User: The target is a YdhG-like domain-containing protein from Bacteria candidate phyla.

Target sequence: MTTISHYSSINDLLSKLSPEHRFLVEKARTLLLKYGAKETLKSIHICYKFPNNMRFYLNSYKKKFPILSCNCYRIFDEYPMLQHLFDAQAKYITKIFLRNEDVFQQKAIEQLIKLTSESKPTKNSL

Starting binder: GVEIDDDAMFVILSLFPFESPEEARALLRKELGKAYEAAGGEEALAKALESLARQLRKRKGVSDEDLEALLVFFAPKEVVIDGDNVRVRPQ

Predicted structure:
Amino acid sequence: MTTISHYSSINDLLSKLSPEHRFLVEKARTLLLKYGAKETLKSIHICYKFPNNMRFYLNSYKKKFPILSCNCYRIFDEYPMLQHLFDAQAKYITKIFLRNEDVFQQKAIEQLIKLTSESKPTKNSL
Amino acid sequence: GVEIDDDAMFVILSLFPFESPEEARALLRKELGKAYEAAGGEEALAKALESLARQLRKRKGVSDEDLEALLVFFAPKEVVIDGDNVRVRPQ
Repeated sequence: MTTISHYSSINDLLSKLSPEHRFLVEKARTLLLKYGAKETLKSIHICYKFPNNMRFYLNSYKKKFPILSCNCYRIFDEYPMLQHLFDAQAKYITKIFLRNEDVFQQKAIEQLIKLTSESKPTKNSL
Repeated sequence: GVEIDDDAMFVILSLFPFESPEEARALLRKELGKAYEAAGGEEALAKALESLARQLRKRKGVSDEDLEALLVFFAPKEVVIDGDNVRVRPQ
């Protein structure tokens, strides 16, 4: 039997993560906020929306690694060198498994967030 | 009909393999529309989520964790998964 509950706040969610997952989630969170995302808690997902309607989601619910998801597959078309640095497992959504040891991942994630925040606005996120 | 917002579409597409976003949207409209359009309340929503869960479990490679992550997104309160049973509770 598995029970899933809503969190009362982002701080509540973060307090329930393992120290390792919290550290990784908070690093990604810092980058998303740095580049101007509006942060919203949706159940177990921390949702980040930029003014251009591009979005990221943080989720580590019962996962080996925290996952940063985004609708930025078009960014990879324009900047294909970023494809070498990320896991692109979902057909329409890019998924990045956050790993503690990967300094190059950290820099690539920041570059992706920056480029996504600066990309041309889209009417349709998908 | 029921309007499926972008956050819901993002979550389902990130968790489950669909041939197209339109397929995912159609599934969500079908399974959740009864609860949202009728004055059904939490019981109708719970039944809709149970039906959605059954449909998604038929797909290849569906984990209970991914299913839970999606169902919690739609539930206003707590969701309990016990084998094939899904229940929505206020706490």

Every structure and binding outcome here comes from computation rather than experiment.

Were the binder to carry E68->L + V72->I + V80->T, how would it fare?

Model: Likely far better than the start, so this becomes the working design. In helix 4, L68 gives up glutamate's polar links to target T2, Y61 and K62 but still rests on T2 and I4. The larger I72 adds target S5 and H6, and T80, in strand 1, hydrogen-bonds to target T3. A closer fit along the target's first strand may explain the gain, though no edit is isolated.

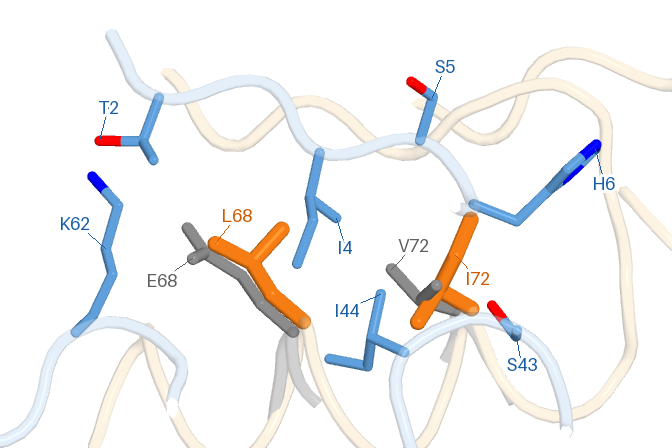
V72->I and E68->L near target T2, I4, S5 and H6, with old side chains gray, new ones orange and target residues blue. These views use one predicted model apiece and draw its polar contacts as dashes; the text follows the consensus of the predictions, so the two can differ.

User: Is K77->E + T80->E a stronger binder than the working design, or a weaker one?

Model: Neither; predicted binding is about the same, and the working design stays. Loop residue E77 forms a backbone hydrogen bond with target H6, which K77 only grazes, while E80 loses the bond to target T3. The changes may offset each other.

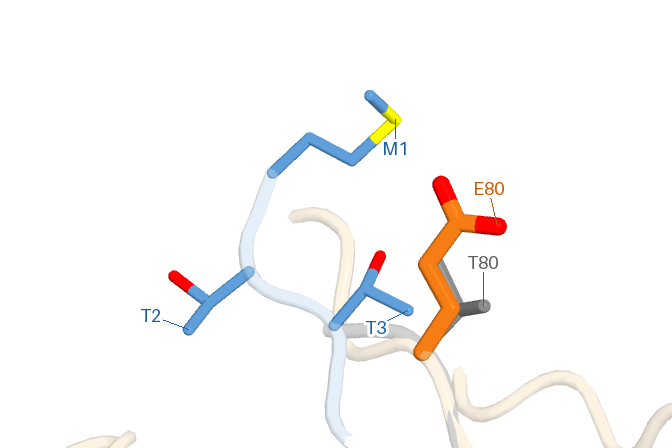
T80->E beside target M1, T2 and T3.

User: How would A69->E + F73->A + E78->V change the interaction?

Model: It is predicted to weaken it greatly, with no reliable placement of the binder. In the working design, A69 meets target H45 and Y61, F73 covers K42 and H45, and E78 lies on T3 and S5. Shrinking F73 could leave a gap, but the blame cannot be assigned.

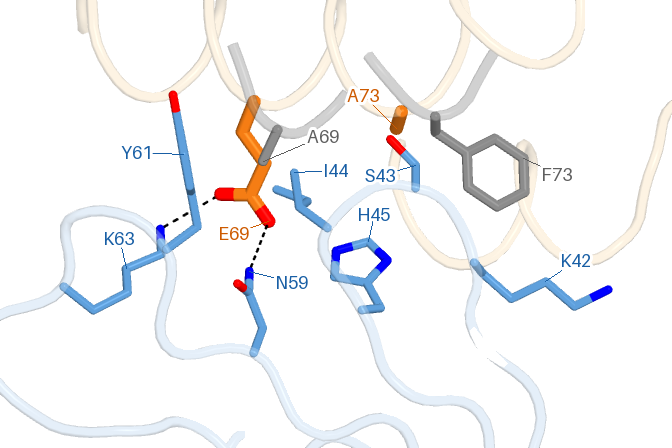
A69->E and F73->A near target K42, H45, N59 and Y61.

User: Does L70->V + F73->R leave binding unchanged?

Model: No, predicted binding goes up, and both edits join the working design. Position 70 has no lasting target contact either way. R73 trades the ring's contact with target H45 for one with S43 and a hydrogen bond to the K42 backbone. A long polar side chain may suit this edge, although V70 could contribute indirectly.

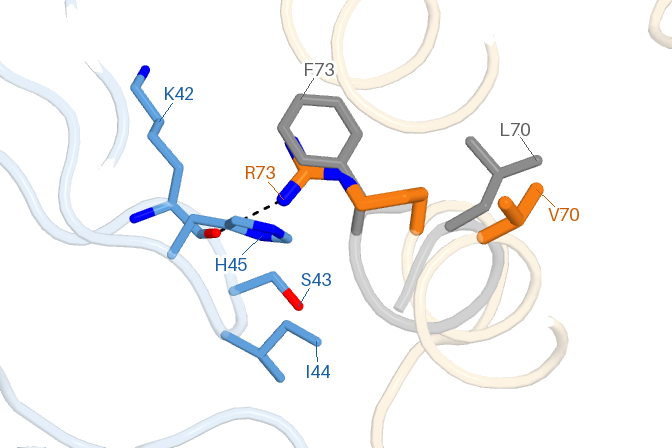
F73->R and L70->V with target K42, S43, I44 and H45.

User: Is the E65->G + I72->P version a better binder?

Model: No, it is predicted to be far poorer, with no dependable bound structure. E65 normally touches target T2 and K62, and I72 sits against I4, S5, H6 and I44. Glycine and proline both tend to destabilize helices, so helix 4 may suffer.

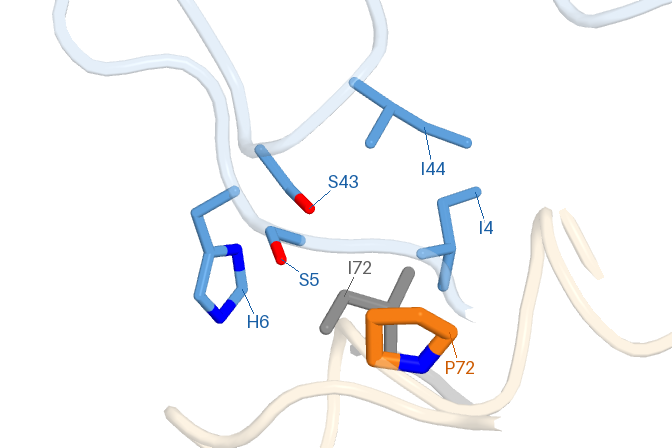
I72->P near target I4, S5, H6 and I44, with the variant laid onto the earlier design's pose.

User: How would L13->Y + A69->V + I72->S fare?

Model: Likely far worse, and its position on the target is uncertain. The edits enlarge L13, which touches target L126 from helix 1, and A69, next to target Y61. Serine also removes the nonpolar bulk of I72 against target I4 and I44. Any of these could be responsible.

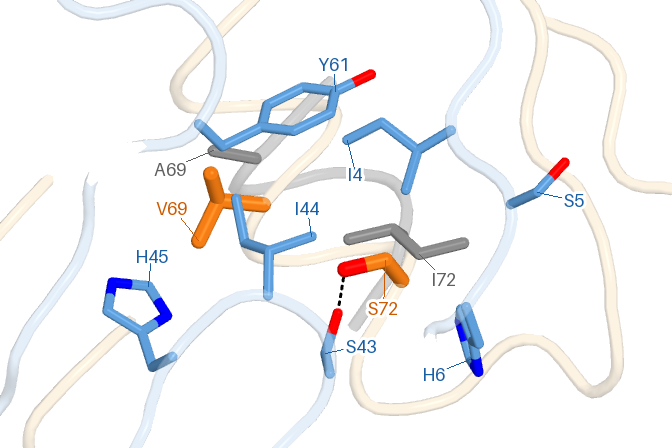
I72->S and A69->V near target I4, I44, H45 and Y61.

User: Is F10->M + I72->L + E78->W stronger or weaker?

Model: Much weaker in the prediction, which finds no convincing binding arrangement. F10 ordinarily nestles among target Y57, S69, C70, N71, I93 and L126, where flexible methionine may replace a flat ring poorly. Leucine also reshapes position 72, and tryptophan replaces the glutamate that hydrogen-bonds to target S5, so the cause stays open.

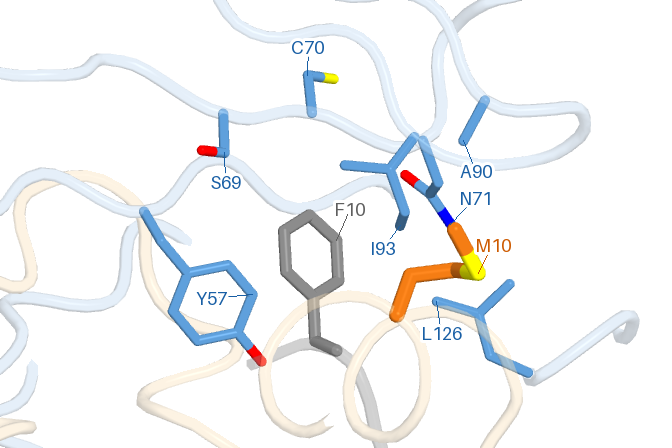
F10->M among target Y57, S69, C70 and I93, with the variant laid onto the earlier design's pose.

User: What would L13->F + K77->R do to the interaction?

Model: It would likely weaken it. R77 keeps the backbone bond to target H6. F13 reaches target Y92 and I93 as well as L126, but binder F10 loses L126 and L68 loses target T3. The added ring may crowd F10, so extra contacts need not mean a better fit.

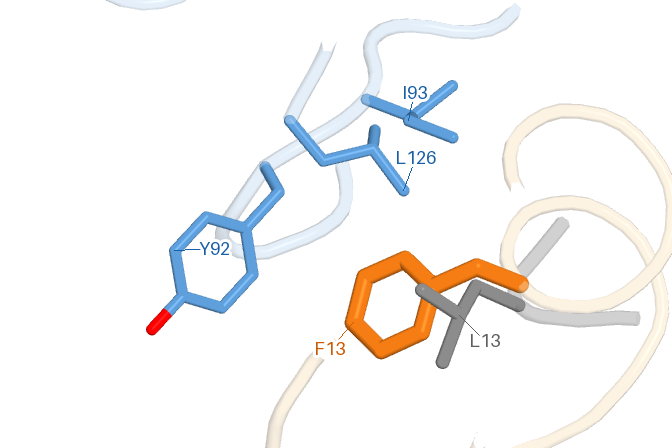
L13->F beside target Y92, I93 and L126.

User: Does A69->E + K77->E leave binding unchanged?

Model: No, predicted binding rises, and this becomes the working design. Where alanine only touches target Y61, E69 also meets I44, hydrogen-bonds to H45 and N59, and forms a salt bridge with K63. Binder I72 loses target I44, and E77 retains the backbone bond to H6. The new polar network is the likeliest reason, though E69 is not isolated. Its earlier appearance, with F73->A + E78->V, shows how much accompanying edits can matter.

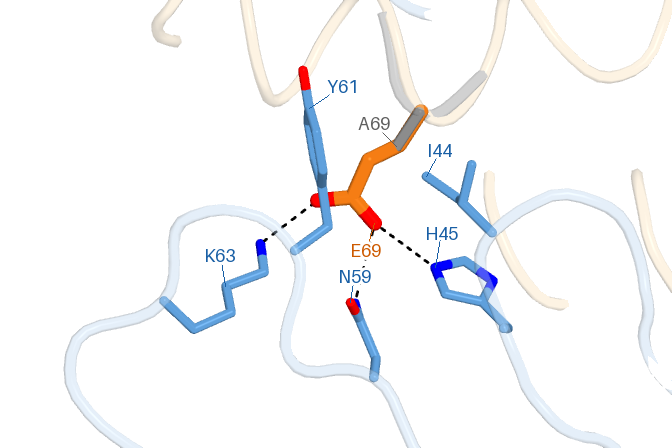
A69->E among target I44, H45, N59, Y61 and K63.

User: Is D7->L + P76->Q a better binder?

Model: No, it is expected to be far poorer, and no trustworthy complex emerges. In helix 1, D7 forms salt bridges with target K42 and R55 and a hydrogen bond with Y57, none of which leucine's side chain can make. P76 only brushes target H6, but replacing it could also loosen its loop.

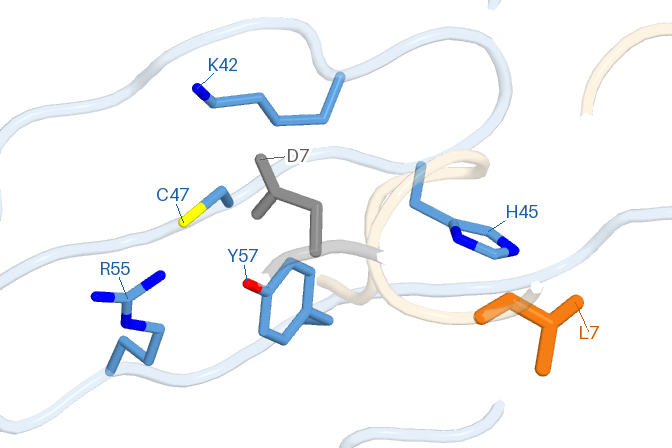
D7->L near target K42, R55 and Y57, with the variant laid onto the earlier design's pose.

User: How would the binder fare with F10->Y + D66->S?

Model: Likely on par, so the working design stays. Y10 keeps most of the ring's contacts, drops target N71 and hydrogen-bonds to the backbone of S69 and C70. In helix 4, S66 loses the salt bridge to target K63. A gain may cancel a loss, or both may be minor.

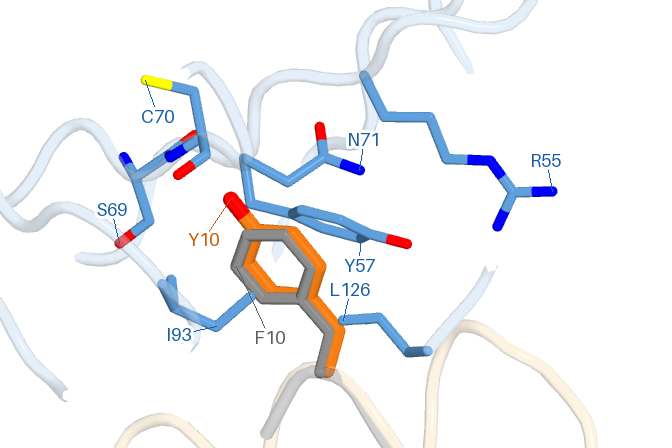
F10->Y among target Y57, S69, C70, N71 and I93.

User: Which describes E69->A + R73->F + E78->R, stronger or weaker?

Model: Far weaker, by prediction. A69 keeps only target Y61, F73 exchanges K42 and S43 for H45, and R78 loses T3 and the hydrogen bond to S5. Binder D66 finds new links to target Y61 and K62, but these apparently cannot make up for the lost polar contacts.

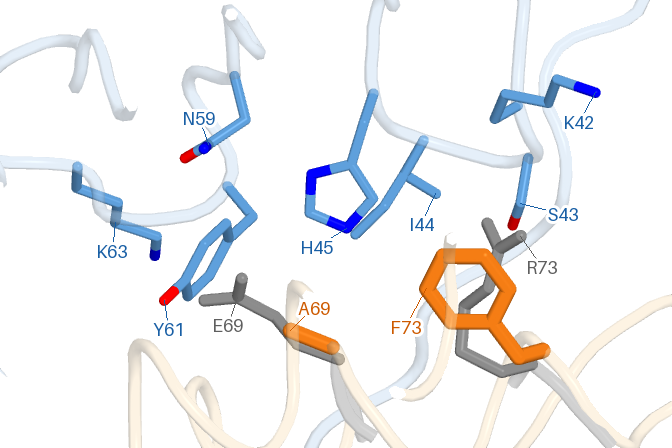
E69->A and R73->F near target K42, H45, N59 and K63.

User: How would F10->I + R87->S change the interaction?

Model: It is expected to weaken it. I10 holds target Y57, I93 and L126 but no longer reaches S69, C70 or N71. R87, in strand 2, only skims target M1, and serine loses that touch. The likelier cause is that isoleucine underfills a site suited to a ring.

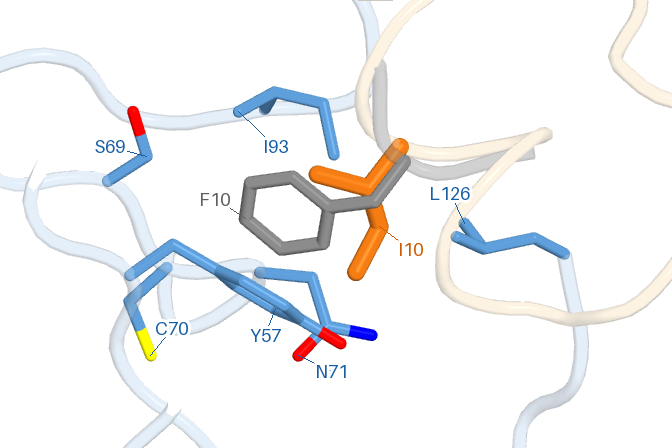
F10->I among target Y57, S69, C70, N71 and I93.

User: Is binding unchanged with S20->N + E77->V?

Model: No, predicted binding drops sharply, and the binder has no well-defined placement. Loop residue S20 hardly meets target Y92, and E77 bonds to target H6 through its backbone, which valine could also do. These contacts do not explain the result.

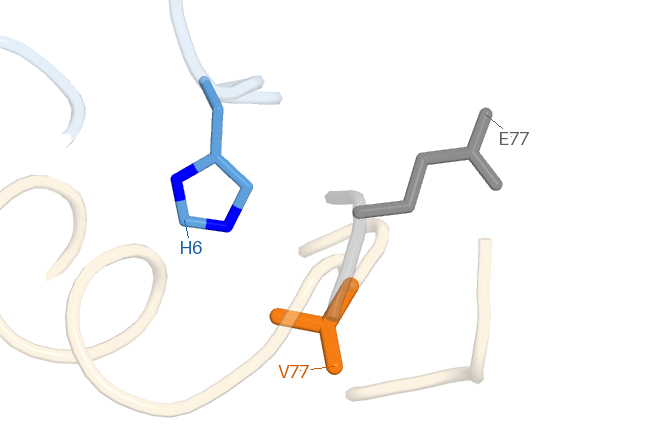
E77->V beside target H6, with the variant laid onto the earlier design's pose.

User: Does D7->E + F18->W make a better binder?

Model: No, a far poorer one is predicted. E7 keeps the salt bridge to target R55 but loses K42 and Y57, and binder R73 loses K42 too. Loop residue F18 grazes target K91 and Y92, while W18 has no stable contact. Glutamate's extra length may spoil the fit despite its identical charge.

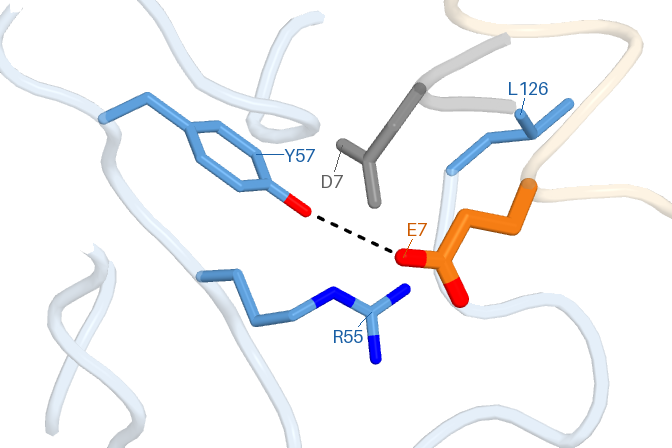
D7->E near target R55 and Y57, with the old binder laid onto the new pose.

User: How would S14->L + L68->E fare?

Model: Likely far worse, with no credible bound arrangement. The small S14 of helix 1 fits against target I93 and has a backbone hydrogen bond with K95, so leucine may be too bulky. E68 puts a charge back where leucine covers target T2, T3 and I4. Either edit could matter.

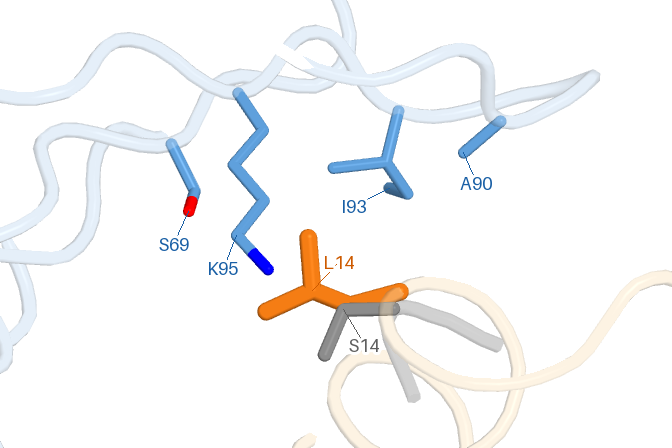
S14->L near target S69, A90, I93 and K95.

User: Is D6->E + P21->V + R73->Q stronger or weaker?

Model: Neither; it is modelled as roughly equivalent, and the working design stays. In helix 1, E6 keeps the salt bridge to target R55 and adds S125. In helix 2, V21 still rests on target Y92. Q73 loses target K42 and only brushes S43, suggesting that arginine's backbone bond is dispensable, at least in this combination.

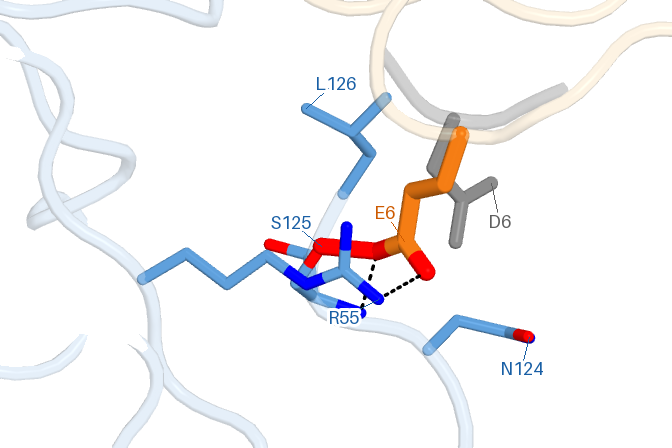
D6->E beside target R55, S125 and L126.

User: What would D7->E + P21->S do to the interaction?

Model: It would likely weaken it greatly. E7 touches target K42 and Y57 and pairs with R55, but lacks the K42 salt bridge and Y57 hydrogen bond. S21 leaves target Y92 for the L126 backbone. Both E7 variants lose those same bonds, which points to aspartate's shorter reach, though neither isolates it.

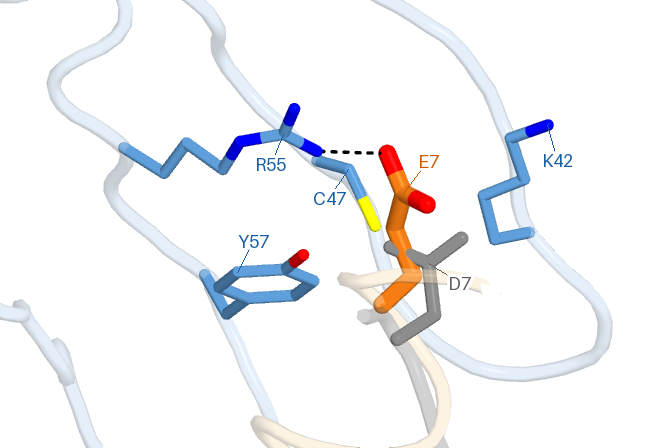
D7->E among target K42, C47, R55 and Y57.

User: Does F18->N + V79->Q leave binding unchanged?

Model: No, computed binding falls steeply, with no reliable docking position. V79 pairs backbone to backbone with target I4, and glutamine favors a strand less than valine does. F18 has little target contact, so any harm there may come through the binder's own fold.

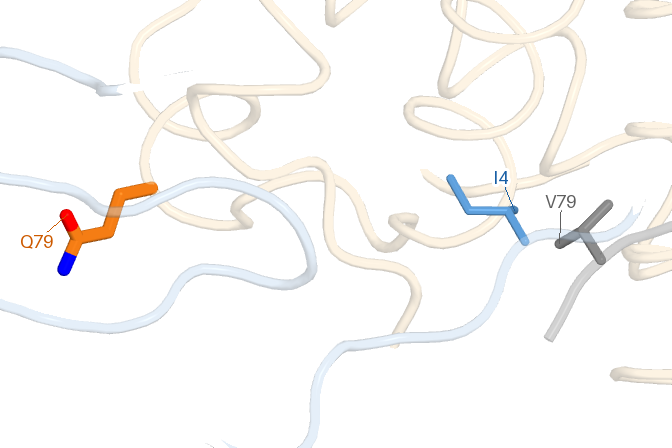
V79->Q beside target I4, with the variant laid onto the earlier design's pose.

User: Which design is best overall, and what does this target want?

Model: The best carries E68->L + A69->E + L70->V + V72->I + F73->R + K77->E + V80->T. It is predicted to bind far better than the start, with a confidently modelled interface.

Final sequence: GVEIDDDAMFVILSLFPFESPEEARALLRKELGKAYEAAGGEEALAKALESLARQLRKRKGVSDEDLLEVLIRFAPEEVTIDGDNVRVRPQ

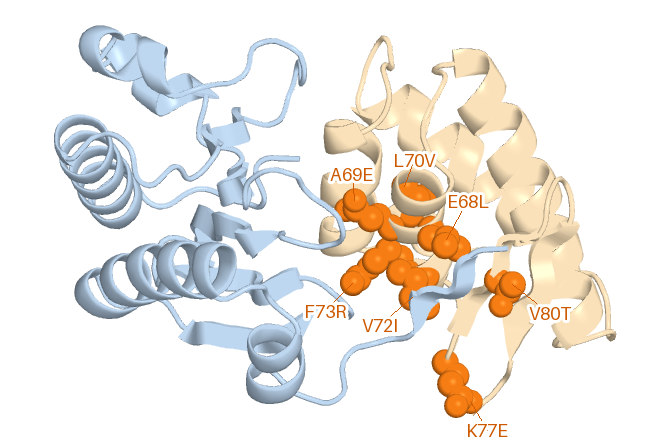
The final complex, with the target pale blue, the binder pale orange and side chains that differ from the start as orange spheres.

Since edits came in groups, individual preferences are inferences. On binder helix 1, the predictions favor aspartate at 7 for target K42, R55 and Y57, an acidic residue at 6 for R55, and phenylalanine or tyrosine at 10 against Y57, S69, C70 and I93.

On helix 4, they favor nonpolar L68 and I72 over target I4, glutamate at 69 for H45, N59 and K63, and arginine, or possibly glutamine, at 73 near S43. Binder residues 77 to 81 should preserve backbone pairing with target T2, I4 and H6, with E78 bonding to S5 and valine at 79.

The predictions argue against lengthening D7 or removing its charge, losing the ring at 10, adding bulk at 13 or 14, replacing I72, and putting glycine or proline into helix 4.